Shaping a nanobody against the netrin receptor UNC5B

A protein surface made of beta strands poses a mixed chemical problem: its hydrophobic side chains need covering, while its polar groups need partners to replace any water displaced. The site here, on netrin receptor UNC5B-like isoform X1 from Neoptera, had both, and the binder was a nanobody. All structures and changes in binding were computed, not measured.

Target sequence: MTLYLKKTFTSVPYSVSVETDRNVELRCLPPEGVPPPRVYWLRNNVPIEPDNNMIVSSEGNLLIGQARLQDTANYTCVAENVAAKRLSDPALLTVYGKFSFASITLLRYACMPRG

Starting nanobody: QVQLVESGGGLVQPGGSLRLSCAASGSTSSLSKRGWYRQAPGKQRELVAHIFINGFIKYADSVKGRFTISRDNAKNTVYLQMNSLKPEDTAVYYCNEEQLKRDPRGGGLTKEYESWGQGTQVTVSS

This is the structural model for those sequences.
């Protein structure tokens, strides 16, 4: 049995904007590996503490029950097994208040990554 | 283990409504996912909707805006309110529950086991 973890994620999270109180799913399908990798998430490069509002699904997705303004952050998916540890590029989650269309537009552009 | 009992299926005209119920015995697990799947004749079973304990809800695209999943924790019961029903919604609807446990190394949830109900028929026709 050869142990490995491929470098390329099957699916990575992408940046999204959502209203407060909405459900949020940040998708992550880890690279192929033996043994199968486990998935966890970083919020601004710090491991997310388990809580009642944030759950990492069995597939590896980050599920937020009710989005809050303070959840606005960069999220990184980590896939790890005994052979290796792989990180996705960060994805920006932007959470905005209701009836704040102009704020949504400015926030998306201001937080866009720059080369 | 959890035992699931569905009810509320039946025959309804297009545009009508039905409310399915899924009562569970015994479990008060804080780490569970319960939902509804359906299977039409000659087709594979497909997700309709599920709800996690944190209130995260996912719907199939085909039912968004028409179906609503909800949970009554006191009764350990999950409901599926189906409005604006169409003939293509005709299927056997199954309740499913996944019992999950937290990965001790801080990863995601791991399925410990799952339970299925016996199904309830929903038929939408004139």
């Amino acid at each position: 049995m050869t142990l490995y973890l491929k470098k390329t994620f099957t699916s990575v999270p992408y940046s999204v904007s959502v209203e407060t109180d909405r459900n949020v799913e940040l998708r992550c399908l880890p690279p192929e590996g033996v043994p199968p990798p486990r998935v966890y998430w970083l919020r601004n490069n710090v491991p997310i503490e388990p809580d009642n509002n944030m759950i990492v699904s069995s597939e590896g997705n980050l599920l937020i029950g009710q989005a809050r303004l303070q959840d606005t952050a960069n999220y990184t998916c980590v896939a790890e097994n005994v052979a290796a540890k792989r990180l996705s590029d960060p994805a920006l989650l932007t959470v905005y208040g209701k009836f704040s269309f102009a704020s949504i537009t400015l926030l998306r552009y201001a937080c866009m990554p720059r080369g | 283990q959890v035992q699931l009992v569905e009810s509320g299926g039946g025959l309804v005209q297009p545009g009508g409504s039905l409310r399915l119920s899924c009562a569970a015995s015994g479990s008060t697990s804080s780490l569970s996912k319960r939902g509804w799947y359906r299977q039409a004749p000659g087709k594979q079973r497909e997700l309709v909707a599920h709800i996690f304990i944190n209130g995260f809800i996912k719907y199939a695209d085909s039912v968004k805006g028409r179906f609503t999943i909800s949970r009554d924790n006191a009764k350990n019961t999950v409901y599926l309110q189906m409005n604006s029903l169409k003939p293509e919604d005709t299927a056997v609807y199954y309740c499913n529950e996944e019992q999950l446990k937290r990965d001790p190394r801080g990863g995601g949830l791991t399925k410990e086991y799952e339970s299925w109900g016996q199904g309830t028929q929903v038929t939408v026709s004139s």

Numbering runs sequentially along each chain, not by an antibody scheme. Each step was made on the best design so far and compared with it.

Upon Asn54Tyr + Ile57Leu + Gly108Ile, the complex was predicted to form far less readily. In CDR2, Asn54 had hydrogen-bonded to the backbone of target Asn53 and Leu63, and the Ile57 backbone to target Asn23. In CDR3, Gly108 had paired with the backbone of target Val39. The variant had no reliable pose, and no single mutation could be blamed.

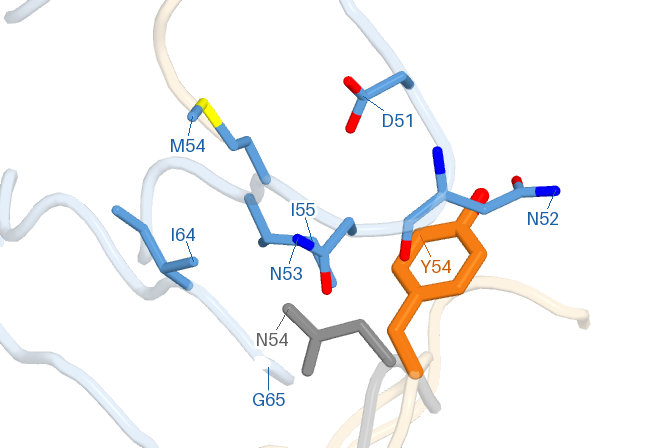
Asn54Tyr laid onto the earlier pose near target Asn53 and Ile55, with the old side chain gray, the new one orange and target residues blue. Throughout, dashed lines are the polar contacts of just the one model drawn; the text counts only contacts that most of the models share.

Gly106Ser in CDR3 made the nanobody a worse binder in the model. Glycine had grazed target Arg38 and Tyr40, and serine packed against Tyr40. Despite gains elsewhere, backbone hydrogen bonds to target Arg38, Val39 and Ser58 disappeared, suggesting an unfavorable shift of the loop.

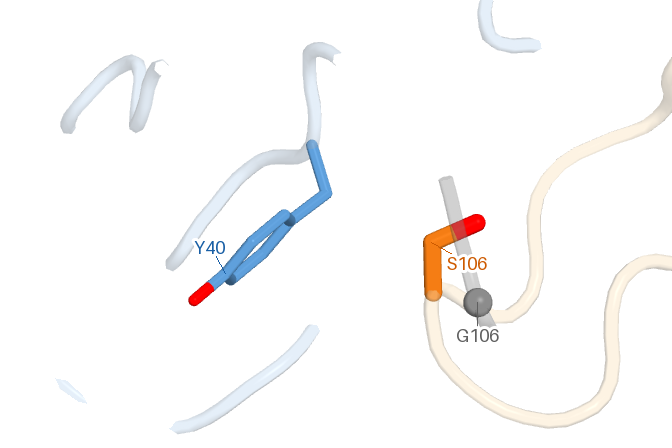
Gly106Ser beside target Tyr40.

With Gly55Ser + Gly106Ser + Gly108Asp, the binder was expected to bind far worse. Gly55 and Gly108 had made backbone hydrogen bonds to target Asn23 and Val39, respectively, but no dependable pose emerged. Replacing three glycines may have restricted the shapes the loops could adopt.

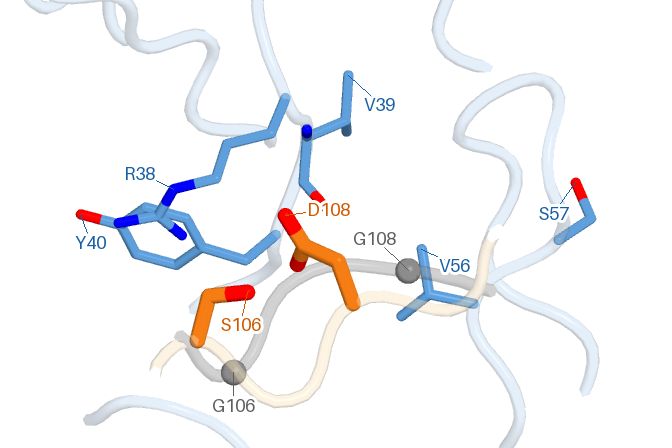
Gly108Asp and Gly106Ser laid onto the earlier pose near target Arg38, Val39 and Tyr40.

Introduced into CDR3, Glu98Thr left the predicted affinity about the same. Neither side chain touched the target steadily. Backbone hydrogen bonds to target Arg38 and Ser58 were lost while binder Phe52 gained packing on target Ile55, with little net effect, and the starting design stayed.

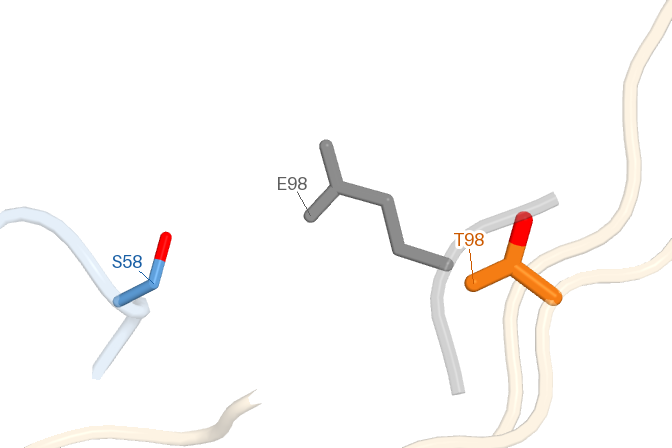
Glu98Thr with target Ser58.

Upon Phe56Ser, the modelled complex formed far less readily. This CDR2 ring had lain across target Asn23, Val24, Glu25 and Leu63, and with serine no convincing pose was found. A small polar side chain presumably could not cover that patch.

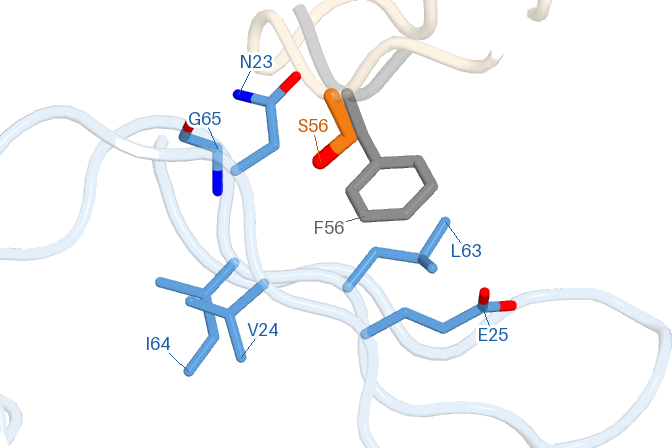
Phe56Ser near target Asn23, Val24, Glu25 and Leu63.

Gly108Gln made the nanobody a far better binder by prediction. Where glycine had offered only a backbone bond to target Val39, glutamine hydrogen-bonded to the backbone of target Val39, Ser57 and Ser58 and packed against Val39, Val56 and Ser58. Its long, neutral side chain, ending in an amide that both donates and accepts hydrogen bonds, apparently suited this stretch of exposed backbone. This became the best design so far.

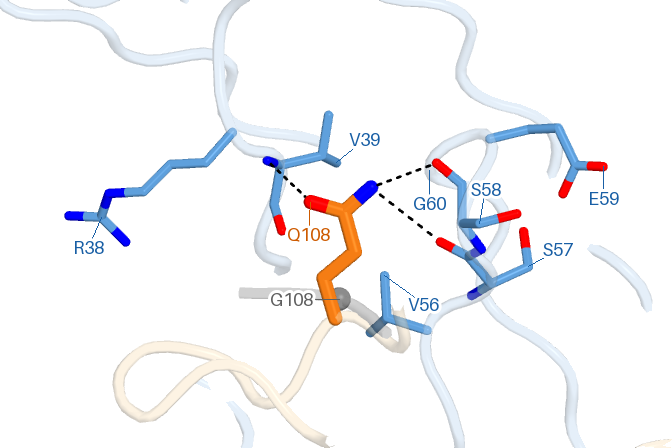
Gly108Gln among target Val39, Val56, Ser57 and Ser58.

When Phe56Leu was made, the binder was expected to bind far worse. Leucine still reached target Asn23 and Leu63 but no longer Val24 or Glu25, and binder Gly55 lost its backbone bond to Asn23. Hydrophobicity alone seemed insufficient without the breadth of a ring.

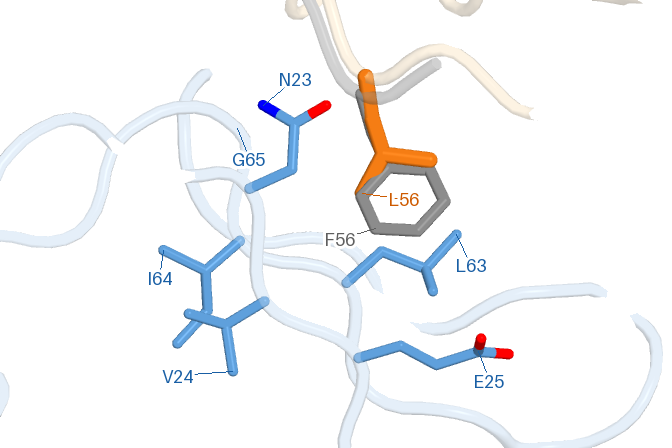
Phe56Leu near target Asn23, Val24, Glu25 and Leu63.

Introduced together, Phe56Gly + Asp103Glu severely compromised the predicted affinity. No trustworthy pose remained. Asp103 in CDR3 had only brushed target Arg38, so removal of the Phe56 ring was the likelier cause, in keeping with the serine and leucine results.

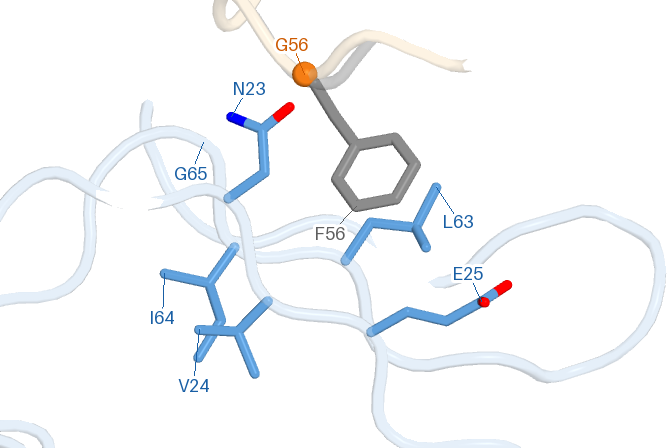
Phe56Gly laid onto the earlier pose near target Asn23, Val24, Glu25 and Leu63.

Upon Gly106Tyr + Leu109Val, the complex was predicted to form more readily. Tyr106 packed against target Arg38 and Tyr40, offering a broad face that glycine and serine lacked. Val109 kept the packing on target Ile55 and the backbone bond to Val56, lost the bond to Ser58 and added contact with Ser57. Binder Leu31 in CDR1 also reached target Ile55. The pair was carried forward, though the credit could not be divided.

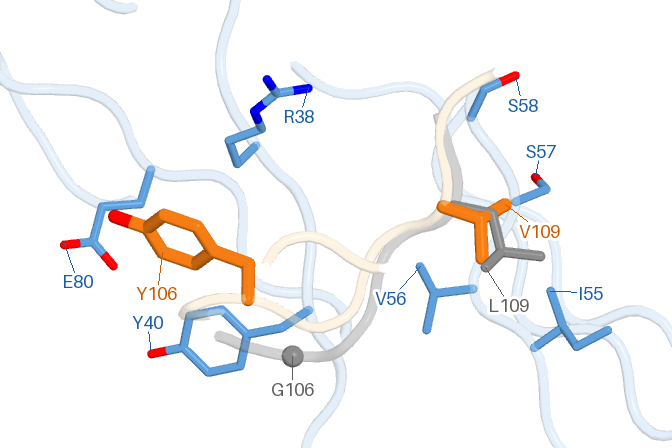
Leu109Val and Gly106Tyr with target Arg38, Tyr40, Ile55, Val56 and Ser57.

Arg34Met + Ile53Thr + Ile57Ser made the nanobody bind better in the model. Position 34 in CDR1 had no steady contact before or after, and position 53 in CDR2 still only skimmed target Ile55. Ser57 kept the backbone bond to target Asn23 and added another through its hydroxyl. Binder Lys58 gained a salt bridge with target Glu25, though it also sat near the like charge of target Arg27. The new polar contacts were a plausible explanation, but no mutation was tested alone. All three were kept.

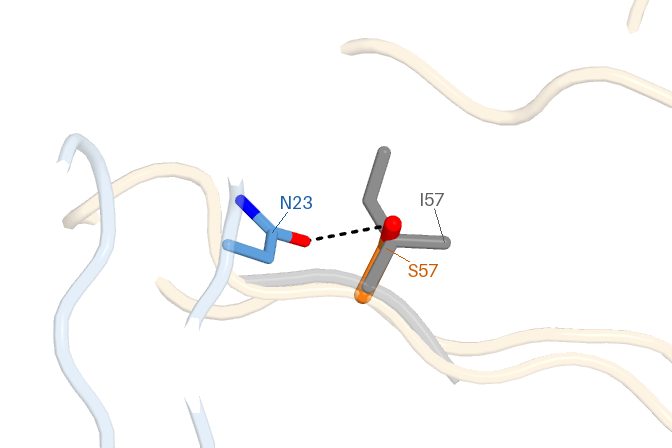
Ile57Ser beside target Asn23.

With Asp103Glu, the binder was expected to bind about equally well. Asp103 by now formed a salt bridge with target Arg38, and glutamate preserved it while adding some packing. Either acid seemed to serve, and aspartate stayed.

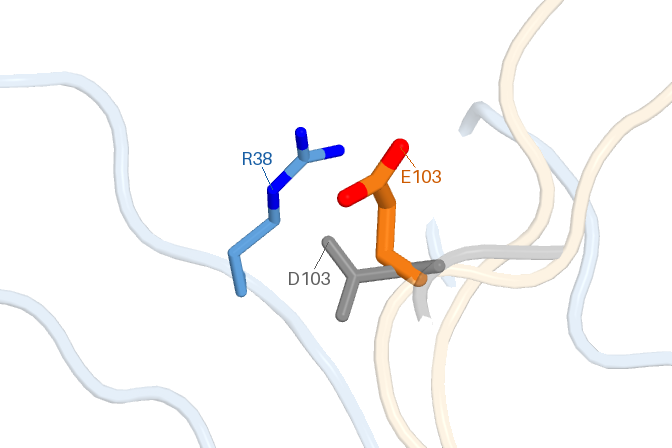
Asp103Glu beside target Arg38.

Introduced as a pair, Phe56Tyr + Asp103Glu roughly conserved the computed affinity. Tyrosine covered the same four target residues as phenylalanine, supporting the need for a ring. Glu103 had no steady contact this time and Lys58 lost its salt bridge, while binder Tyr106 gained a hydrogen bond to target Glu80. Neither mutation was adopted.

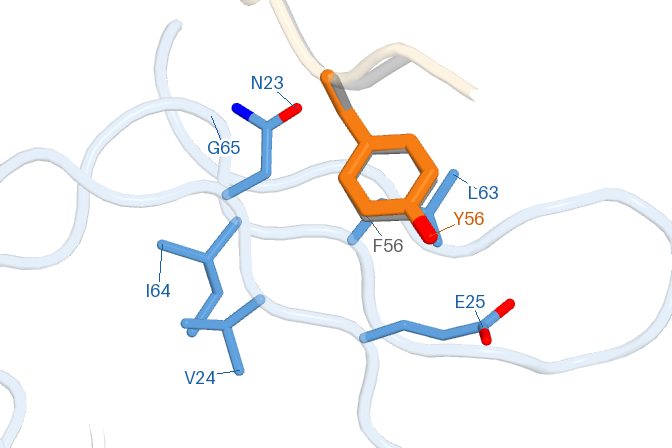
Phe56Tyr against target Asn23, Val24, Glu25 and Leu63.

Upon Asn54Tyr + Phe56Tyr, the modelled complex formed far less readily. It had no reliable pose. Since Tyr56 had just been tolerated, suspicion fell on Tyr54. Asparagine had nestled against target Asn53, Ile55 and Gly65 while bonding to the target backbone, an arrangement a bulky ring probably could not reproduce.

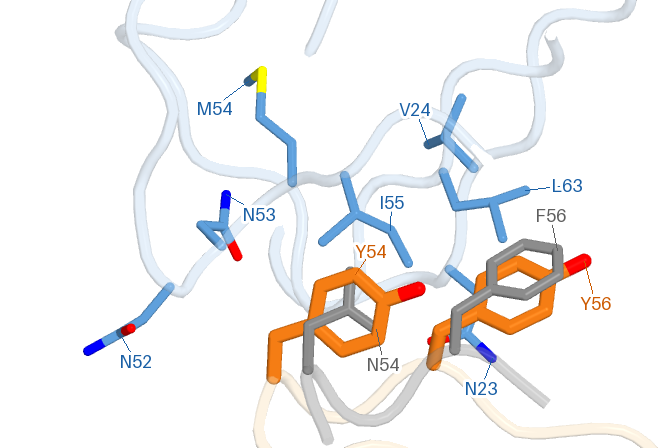
Asn54Tyr and Phe56Tyr near target Asn23, Asn53, Ile55 and Leu63.

Asn54Asp + Gly55Asn + Asp103Ser made the nanobody a far worse binder by prediction. Asp54 kept its packing but exchanged the bonds to the backbone of target Asn53 and Leu63 for one to Gly65, perhaps because a carboxylate lacks the amide's donor group. Asn55 retained the backbone bond to target Asn23. Ser103 gave up the salt bridge with target Arg38, and binder Gln108 stopped packing on target Val39. Any of these losses could have contributed.

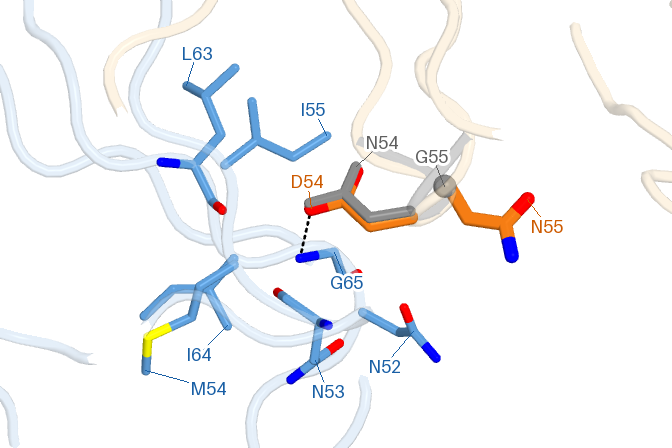
Asn54Asp and Gly55Asn near target Asn53, Ile55, Leu63 and Gly65.

When Phe56Tyr + Gln108Gly was made, the binder was expected to bind worse. Tyr56 preserved the ring contacts, although the Lys58 salt bridge again disappeared. Gly108 merely grazed target Val56, surrendering glutamine's hydrogen bonds and packing. That probably explained the decline, given the earlier gain from Gly108Gln alone.

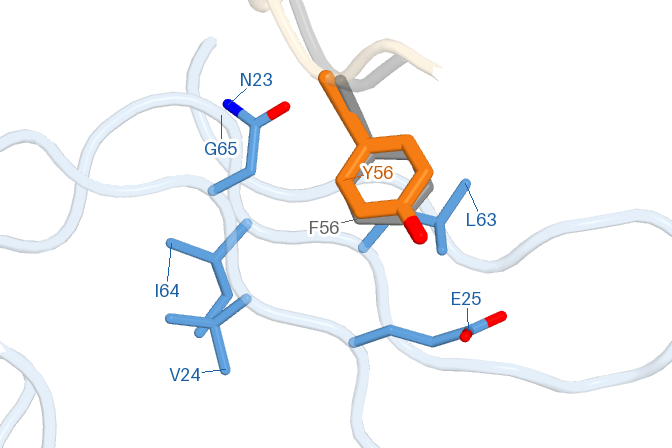
Phe56Tyr against target Asn23, Val24, Glu25 and Leu63.

The best design overall carried Arg34Met + Ile53Thr + Ile57Ser + Gly106Tyr + Gly108Gln + Leu109Val. It was predicted to bind far better than the start, with a confidently modelled interface.

Final nanobody: QVQLVESGGGLVQPGGSLRLSCAASGSTSSLSKMGWYRQAPGKQRELVAHIFTNGFSKYADSVKGRFTISRDNAKNTVYLQMNSLKPEDTAVYYCNEEQLKRDPRYGQVTKEYESWGQGTQVTVSS

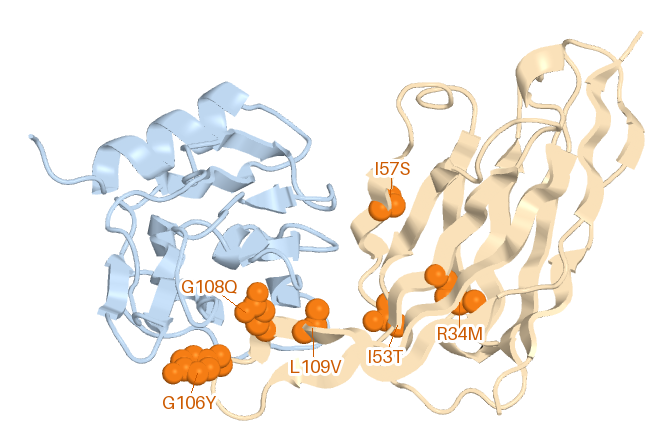
The whole final complex, with the target pale blue, the binder pale orange and side chains that differ from the start as orange spheres.

For this target, the predictions favored an interface carried by CDR2 and CDR3. The clearest preferences were an aromatic ring at binder position 56, across target Asn23, Val24, Glu25 and Leu63, and glutamine at 108, bonding to the backbone of target Val39, Ser57 and Ser58. Asparagine at 54 also appeared important for its bonds to the target backbone. With less direct evidence, they favored serine at 57 beside target Asn23, either acid at 103 facing target Arg38, tyrosine at 106 against target Arg38 and Tyr40, and valine at 109 on target Ile55. They argued against small or aliphatic residues at 56, serine at 106 and glycine at 108. Tyrosine or aspartate at 54, replacements for Gly55, and isoleucine or aspartate at 108 also looked risky, though each was seen only alongside other mutations.